# A nanobody against an MmcQ/YjbR family protein: design review

The starting design is a 121-residue nanobody that sits across helices and neighbouring loops of its target, an MmcQ/YjbR family DNA-binding protein from a Candidatus Bathyarchaeota archaeon.

Target sequence: MKTTTKKAKLIKIDPRFERVAADYTGDPSVKRGRMFSSENVLSVNGKIFAMLNKGRFVLKLPKERVDQLVSQRLGLNWGPGPRRLMKEWVAIESTKPSWVELAREAYEFVKEPRS

Starting design: EVQLVESGGGLVQAGGSLRLSCAASGRTGDAYSYGWFRQAPGKERTFVARIFPYTGFTYYADSVKGRFTISRDNAKNTVYLQMNSLKPEDTAIYYCAATSYRRGRPPLRYWGQGTQVTVSS

Here is the predicted structure of the unmutated complex.
């Protein structure tokens, strides 16, 4: 008799990121996947607008919005390394701002560039 | 679904001002992100300005930043675009847009019919 043991891979599920992702499951221009060091990435037309990176909610937003969130101490400038912080990227560590609404801002920003 | 009707377009001299209005009717209770887009002759429709429903955050295309202001009056279900220091390059059909986000469904975007803005030198 052969006994099969199935090991569930430990996956950190963030319910608020799952709620964010749910808004886009029916949008054919949006892809969800893994990229580099981020296990949960949302992209629209091949450009990342939101991700969960090392437990932080990371978004691409206009610089003035990033600055606003940082000044309110709701987030930190984010970049691919500690010496390459990006003007249009922010890591949200607070639970106060709505992740769903911030992701909608990021989605529209990335989908329709300013320039 | 929401219906959008733009008004306020016209002919104006360079350096002048116009105020566009976008009256929303129908299902206006949804949390819409409103925006303005424009289409110049022979070109694609491009983003101008956007305002978000809960935070009121606004942002603008680089070409209009500092000259155009988007605002909304929730009591009138109306979105405005104040256009100052107008240039001939601003000549276009201006469209109001509303984007609806719904759980488990793709975002839907609704468009008005457009209003012509012509800036003469």

Numbering runs sequentially along each chain, not by an antibody scheme. The binder's Ser33, Arg50, Tyr101 and Arg109 converge on target Glu108. CDR2 lays aromatic rings over target Pro62, Arg65, Glu105 and Phe109, while CDR3 reaches the stretch from target Arg19 to Asp27.

Every structure and binding verdict here comes from computation, not experiment. Each round applies swaps to the working design, the best so far, and only improvements carry forward. Swaps always refer to the binder.

## Round 1: F52R/Y54W/F57P/Y101E

F52R/Y54W/F57P/Y101E is flagged for a large predicted affinity loss. Binder Tyr101 normally hydrogen-bonds to target Glu108, which a glutamate would probably repel. CDR2 also gives up the rings of Phe52 and Phe57 and gains bulk at 54. The variant has no reliable pose, and no single swap can be blamed.

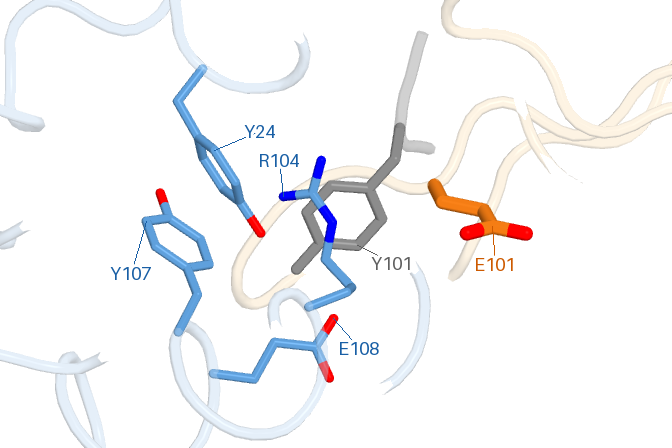
Y101E with target Tyr24, Arg104, Tyr107 and Glu108; close-ups show the old side chain gray, the new one orange and target residues blue. Throughout, dashed lines are the polar contacts of just the one model drawn; the text counts only contacts that most of the models share.

## Round 2: F57L

The binder is changed by F57L, and what follows is severely impaired predicted binding. Binder Phe57 lies against target Pro62, Glu64 and Arg65. Leucine is also hydrophobic, yet the placement becomes uncertain, suggesting that this patch needs a broad, flat ring.

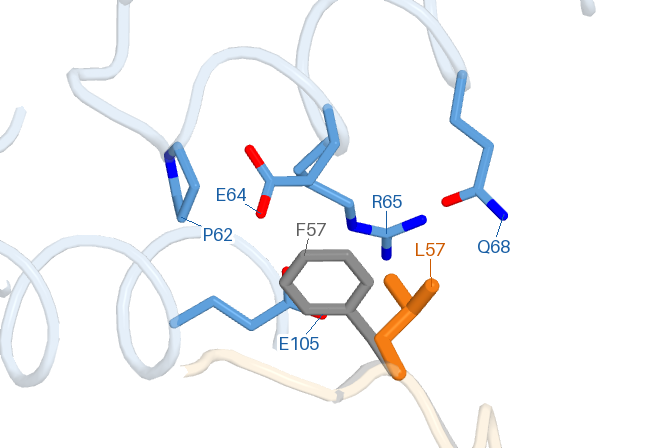
F57L overlaid on the working design's pose, near target Pro62, Glu64 and Arg65.

## Round 3: R50Y/Y59Q/R102L/R109K

The complex bearing R50Y/Y59Q/R102L/R109K is predicted to be far looser than with the working design. Tyrosine cannot reproduce binder Arg50's salt bridge to target Glu108, and glutamine lacks the ring that binder Tyr59 sets against target Pro62, Phe109 and Arg114. Those losses plausibly matter more than replacing peripheral Arg102 or exchanging one positive residue for another at binder position 109.

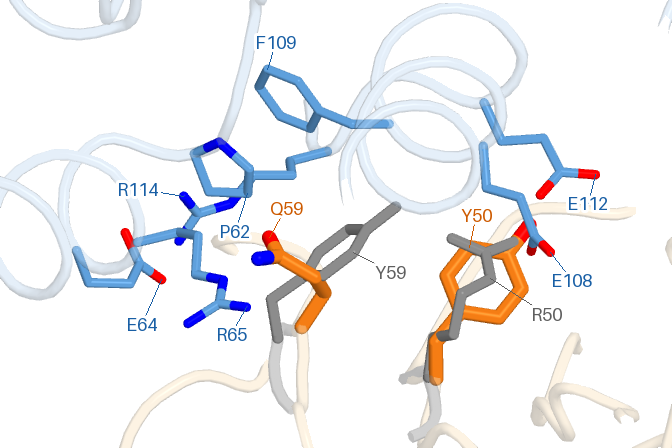
Y59Q and R50Y overlaid on the working design's pose, near target Pro62, Glu108, Phe109 and Arg114.

## Round 4: P107Y

P107Y gives a much worse predicted binder. Binder Pro107 nestles against target Asp27 and Tyr107. A tyrosine may be too large for that space, or CDR3 may need proline's backbone constraint; without a dependable pose, both remain possible.

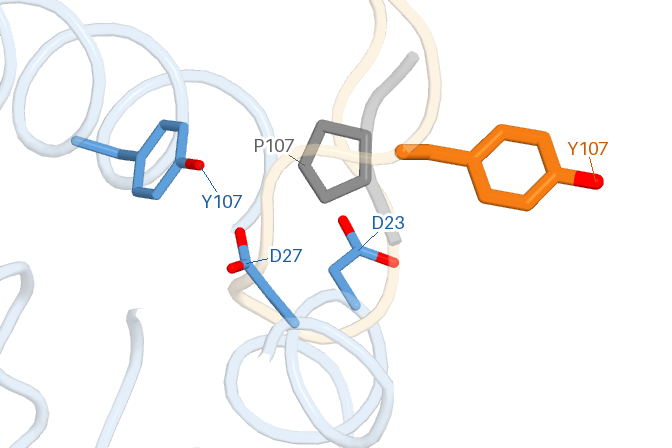
P107Y overlaid on the working design's pose, near target Asp23, Asp27 and Tyr107.

## Round 5: F57N

For modelled binding, F57N is very harmful. Asparagine is small and polar, and probably cannot cover target Pro62 and the aliphatic stem of Arg65 as phenylalanine does. Since leucine also fails, the missing ring is a likelier cause than polarity alone.

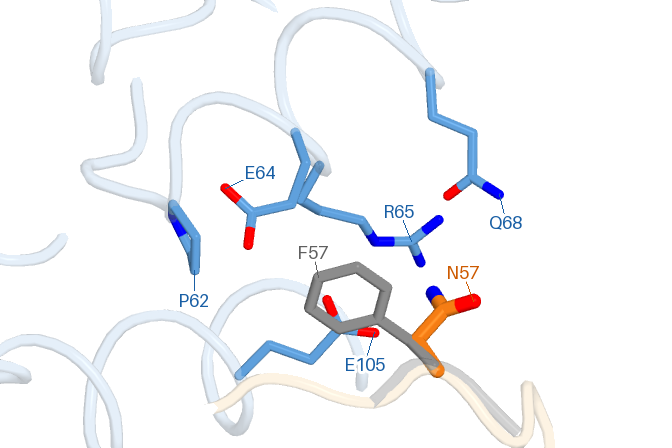
F57N overlaid on the working design's pose, near target Pro62, Glu64 and Arg65.

## Round 6: F52V

F52V raises a flag for a steep drop in predicted affinity. Binder Phe52 spans target Glu105 and Glu108, about a helical turn apart. Even acidic side chains offer methylene groups for packing, and valine is presumably too short to cover them.

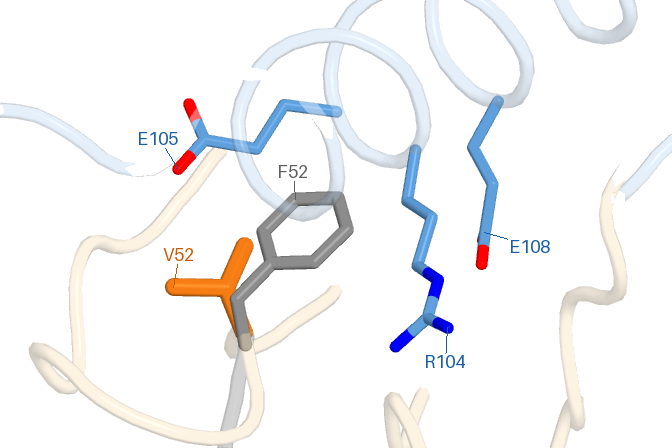
F52V overlaid on the working design's pose, near target Arg104, Glu105 and Glu108.

## Round 7: R50N/F52K/F57D/Y101D

Changing the binder by R50N/F52K/F57D/Y101D greatly impairs computed binding. The binder loses its Arg50 salt bridge and the rings at 52, 57 and 101. The new aspartates would face target Glu64 and Glu108, so repulsion may add to the lost packing.

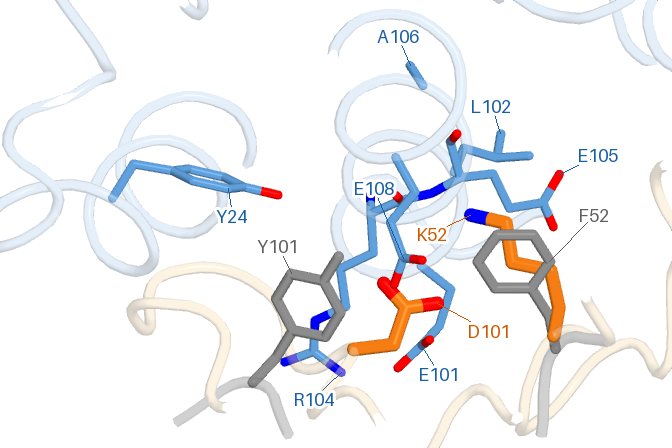
Y101D and F52K overlaid on the working design's pose, near target Arg104, Glu105 and Glu108.

## Round 8: F52Y/F57W/Y59E/R102K

With F52Y/F57W/Y59E/R102K, the complex is expected to be looser, a milder setback than the earlier ones. Binder positions 52 and 57 stay aromatic and 102 stays positive, which may limit the damage. Y59E is a suspect, because it removes both a ring and the hydroxyl available to bond with the backbone of target Phe109. The new contacts cannot be established.

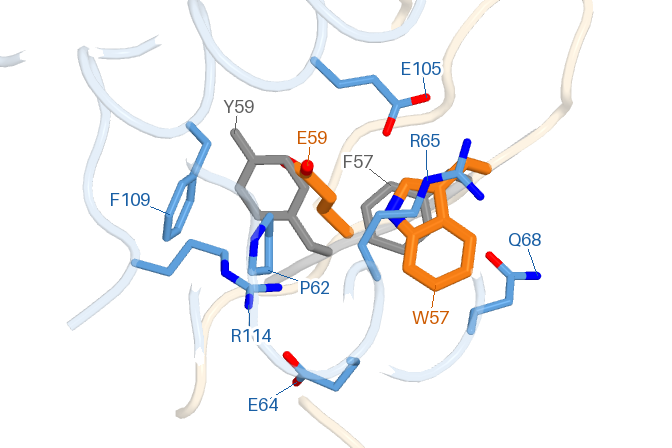
F57W and Y59E with target Pro62, Arg65, Phe109 and Arg114.

## Round 9: F52R/Y59V/T99G/R103Y

For predicted binding, F52R/Y59V/T99G/R103Y is highly damaging. R103Y removes a positive charge from beside target Arg19, which might help in isolation. Any benefit is outweighed, probably by the loss of binder Phe52 and Tyr59. Binder Thr99 only grazes target Glu108, though glycine could make CDR3 floppier.

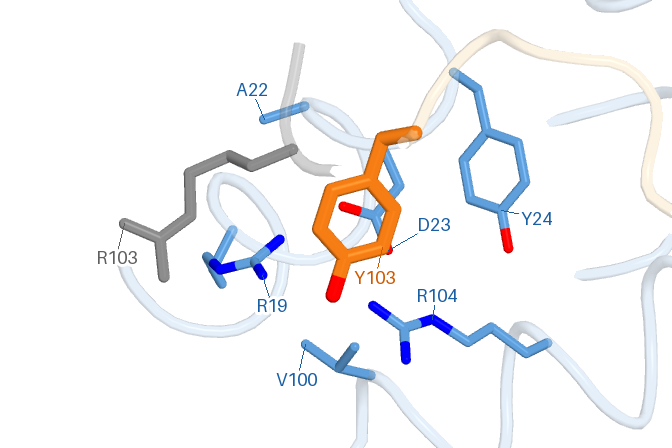
R103Y overlaid on the working design's pose, near target Arg19, Ala22 and Asp23.

## Round 10: F52L/R102K

The flag on F52L/R102K is a large expected affinity loss. Binder Arg102 hardly reaches target Asp23, and lysine preserves its charge. Suspicion therefore falls on F52L, which, like F52V, takes a flat ring away from target Glu105 and Glu108.

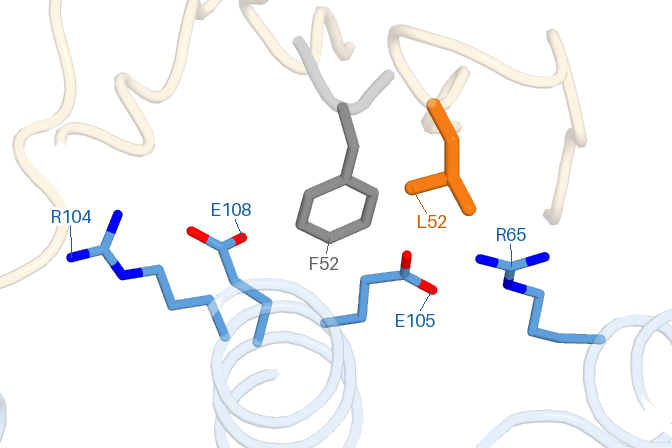
F52L with target Arg104, Glu105 and Glu108.

## Round 11: F57L/Y59F

The binder takes F57L/Y59F, and a sharp decline in predicted binding follows. F57L already does comparable harm alone. Y59F deletes the hydroxyl that presumably bonds to the backbone of target Phe109, but its own cost cannot be read here.

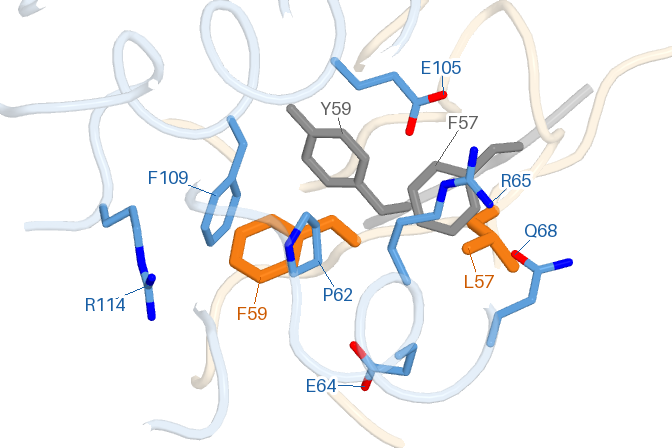
Y59F and F57L with target Pro62, Arg65, Phe109 and Arg114.

## Round 12: T55S/F57Y

The complex bearing T55S/F57Y is predicted to be tighter, and this becomes the working design. Binder Ser55 keeps threonine's hydrogen bond to target Glu105. Binder Tyr57 stays against target Arg65 but trades Pro62 and Glu64 for Glu105. Preserving the hydroxyl and the ring may allow a better local fit, though either swap could be responsible.

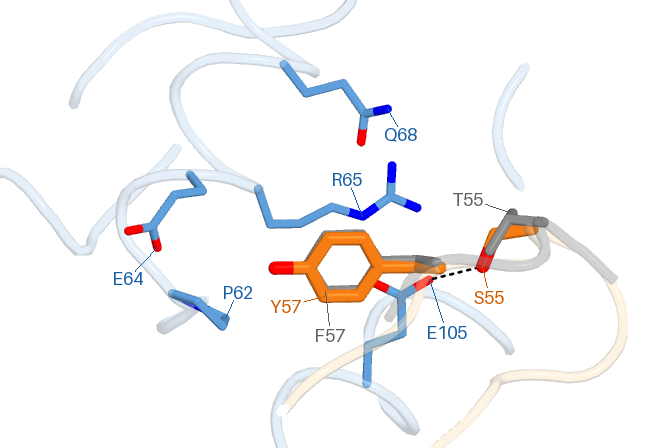
F57Y and T55S with target Pro62, Arg65 and Glu105.

## Round 13: R50H/Y101E

R50H/Y101E makes a far poorer binder in the prediction. Histidine is shorter than arginine and mostly neutral, so it is unlikely to keep the salt bridge to target Glu108. Y101E puts an acid beside that same glutamate and removes a ring that also touches target Tyr24, Arg104 and Tyr107.

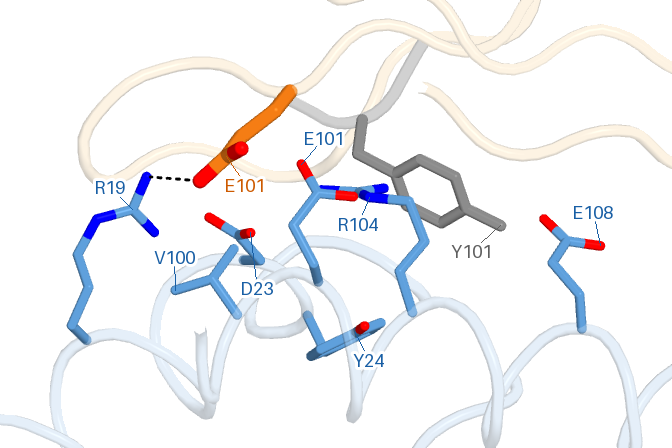
Y101E with target Tyr24, Arg104 and Glu108.

## Round 14: Y54F/Y57Q/Y59R/Y101V

For computed binding, Y54F/Y57Q/Y59R/Y101V is strongly detrimental. Valine can neither hydrogen-bond to target Glu108 nor match tyrosine's reach. Flexible polar chains also replace the rings against target Arg65 and Phe109. These changes probably outweigh the hydroxyl lost at binder position 54.

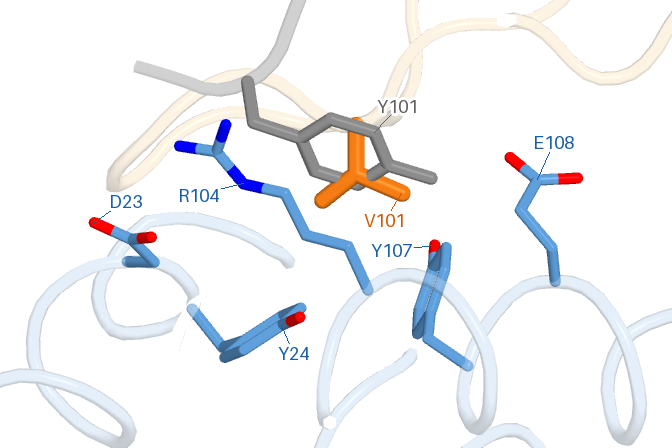
Y101V with target Tyr24, Arg104, Tyr107 and Glu108.

## Round 15: F52E/Y101E/R103Y/P106S

F52E/Y101E/R103Y/P106S is flagged for a major loss of modelled affinity. Glutamates replace the rings flanking target Glu108, likely turning packing into repulsion. The other swaps alter binder Arg103, now against target Ala22, and binder Pro106, which rests on target Gly26 and Asp27. Their share is unknown.

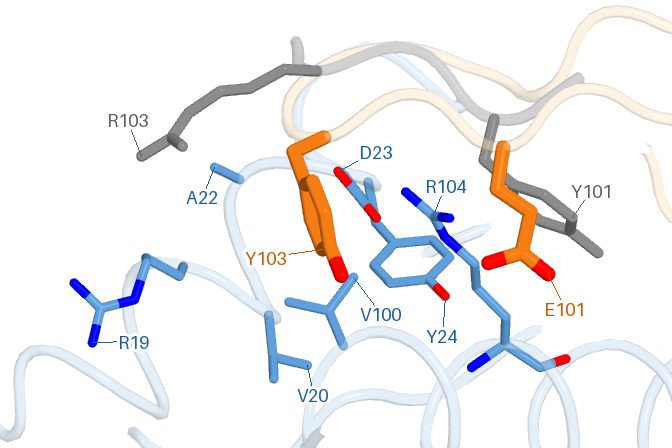
R103Y and Y101E overlaid on the working design's pose, near target Arg19, Ala22, Tyr24 and Arg104.

## Round 16: Y57F/R103E/R105K/L108T

The binder is changed by Y57F/R103E/R105K/L108T, and predicted binding improves, so all four swaps carry forward. Binder Glu103 keeps the contact with target Ala22 and forms a salt bridge with target Arg19, which faces a like charge in the starting design. The restored binder Phe57 rests on target Pro62 and Arg65, leaving Glu105.

Binder Lys105, like the arginine it replaces, only brushes the target, and binder position 108 makes no lasting contact before or after. The charge reversal is the most plausible source of the gain, but it is never tested alone.

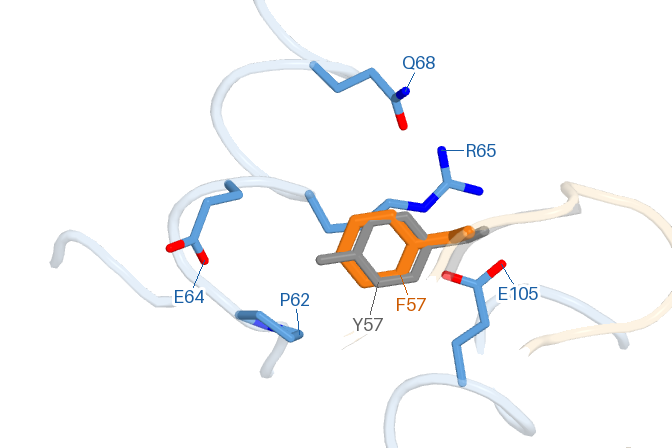
Y57F with target Pro62, Arg65 and Glu105.

## Round 17: R50S/F52Y/Y59M/Y101S

With R50S/F52Y/Y59M/Y101S, the modelled complex is much looser. Binder Arg50 now bridges target Glu108 and Glu112, and binder Tyr101 covers target Asp23, Arg104, Tyr107 and Glu108. Serine is probably too short for either job. The added hydroxyl at binder position 52 and the lost ring at 59 cannot be judged separately.

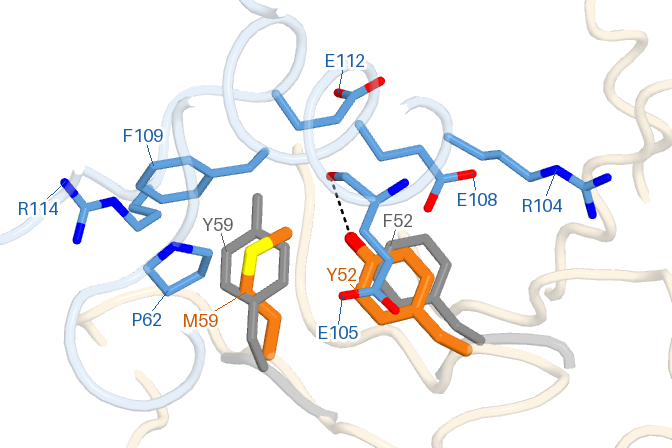
Y59M and F52Y with target Pro62, Glu105, Glu108 and Phe109.

## Round 18: Y54K/F57T/R102I/P106N

Y54K/F57T/R102I/P106N yields a much weaker predicted binder. Threonine removes the ring against target Pro62 and Arg65, which earlier single swaps suggest is enough to explain the result. Disturbed packing at target Glu101 by Y54K, or at Gly26 and Asp27 by P106N, may contribute, while R102I changes only a glancing contact.

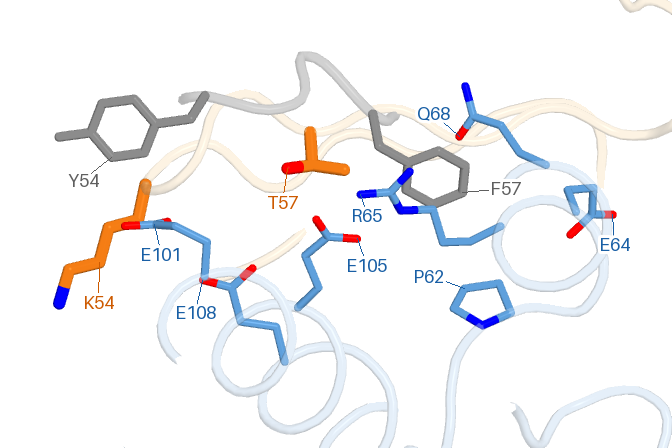
F57T and Y54K with target Pro62, Arg65 and Glu101.

## Round 19: Y54S

For predicted binding, Y54S is beneficial, and it is kept. Binder Tyr54 leans on target Glu101, which serine scarcely reaches, so the local contacts do not explain the gain.

Elsewhere, binder Tyr32 gains packing against target Arg104, binder Tyr101 regains target Tyr24, and binder Arg50 adds a hydrogen bond to the backbone of target Glu108. In exchange, binder Glu103 leaves target Ala22, and binder Arg109 loses its salt bridge to target Glu108. The smaller side chain may let the interface settle differently.

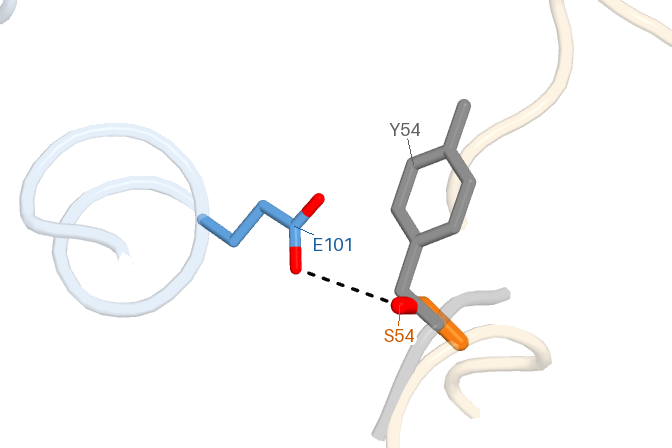
Y54S with target Glu101.

## The resulting design: Y54S/T55S/R103E/R105K/L108T

The best design comes from round 19 and differs from the start by Y54S/T55S/R103E/R105K/L108T, with binder position 57 back at phenylalanine. It is predicted to bind far better than the start, and its interface is modelled with confidence.

Final sequence: EVQLVESGGGLVQAGGSLRLSCAASGRTGDAYSYGWFRQAPGKERTFVARIFPSSGFTYYADSVKGRFTISRDNAKNTVYLQMNSLKPEDTAIYYCAATSYREGKPPTRYWGQGTQVTVSS

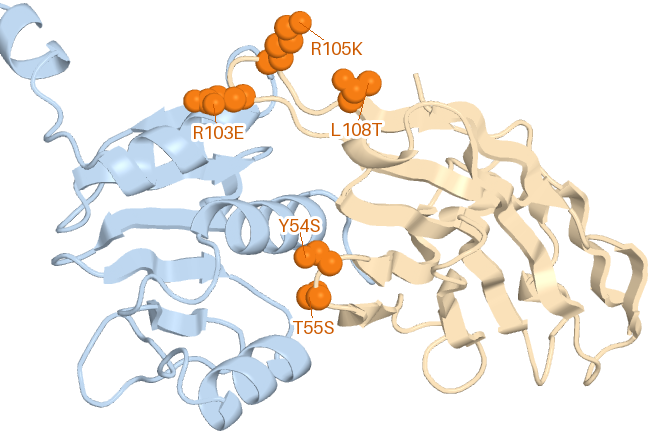
The final complex, target pale blue and binder pale orange, with side chains that differ from the start as orange spheres.

## What this target wants from a binder

The predictions favor a binder built around target Glu108. Binder Arg50 supplies a long, positive side chain, Ser33 and Tyr101 supply hydrogen bonds, and Arg109 helps pair the nearby target Glu112.

They also favor aromatic cover in CDR2: phenylalanine at 52 over target Glu105 and Glu108, and phenylalanine or tyrosine at 57 against target Arg65. Single swaps support keeping those rings, along with binder Pro107. Binder Arg50, Tyr59 and Tyr101 look worth keeping too, though that evidence comes from contacts and combined swaps.

Toward the edges, serine is preferred to tyrosine at binder position 54, and a small hydroxyl side chain at 55 serves target Glu105. An acid at binder position 103 appears to suit target Arg19.

The changes to avoid, on these predictions, are non-aromatic residues at binder positions 52 and 57, a bulky ring at 107, and acids or shortened side chains facing target Glu108.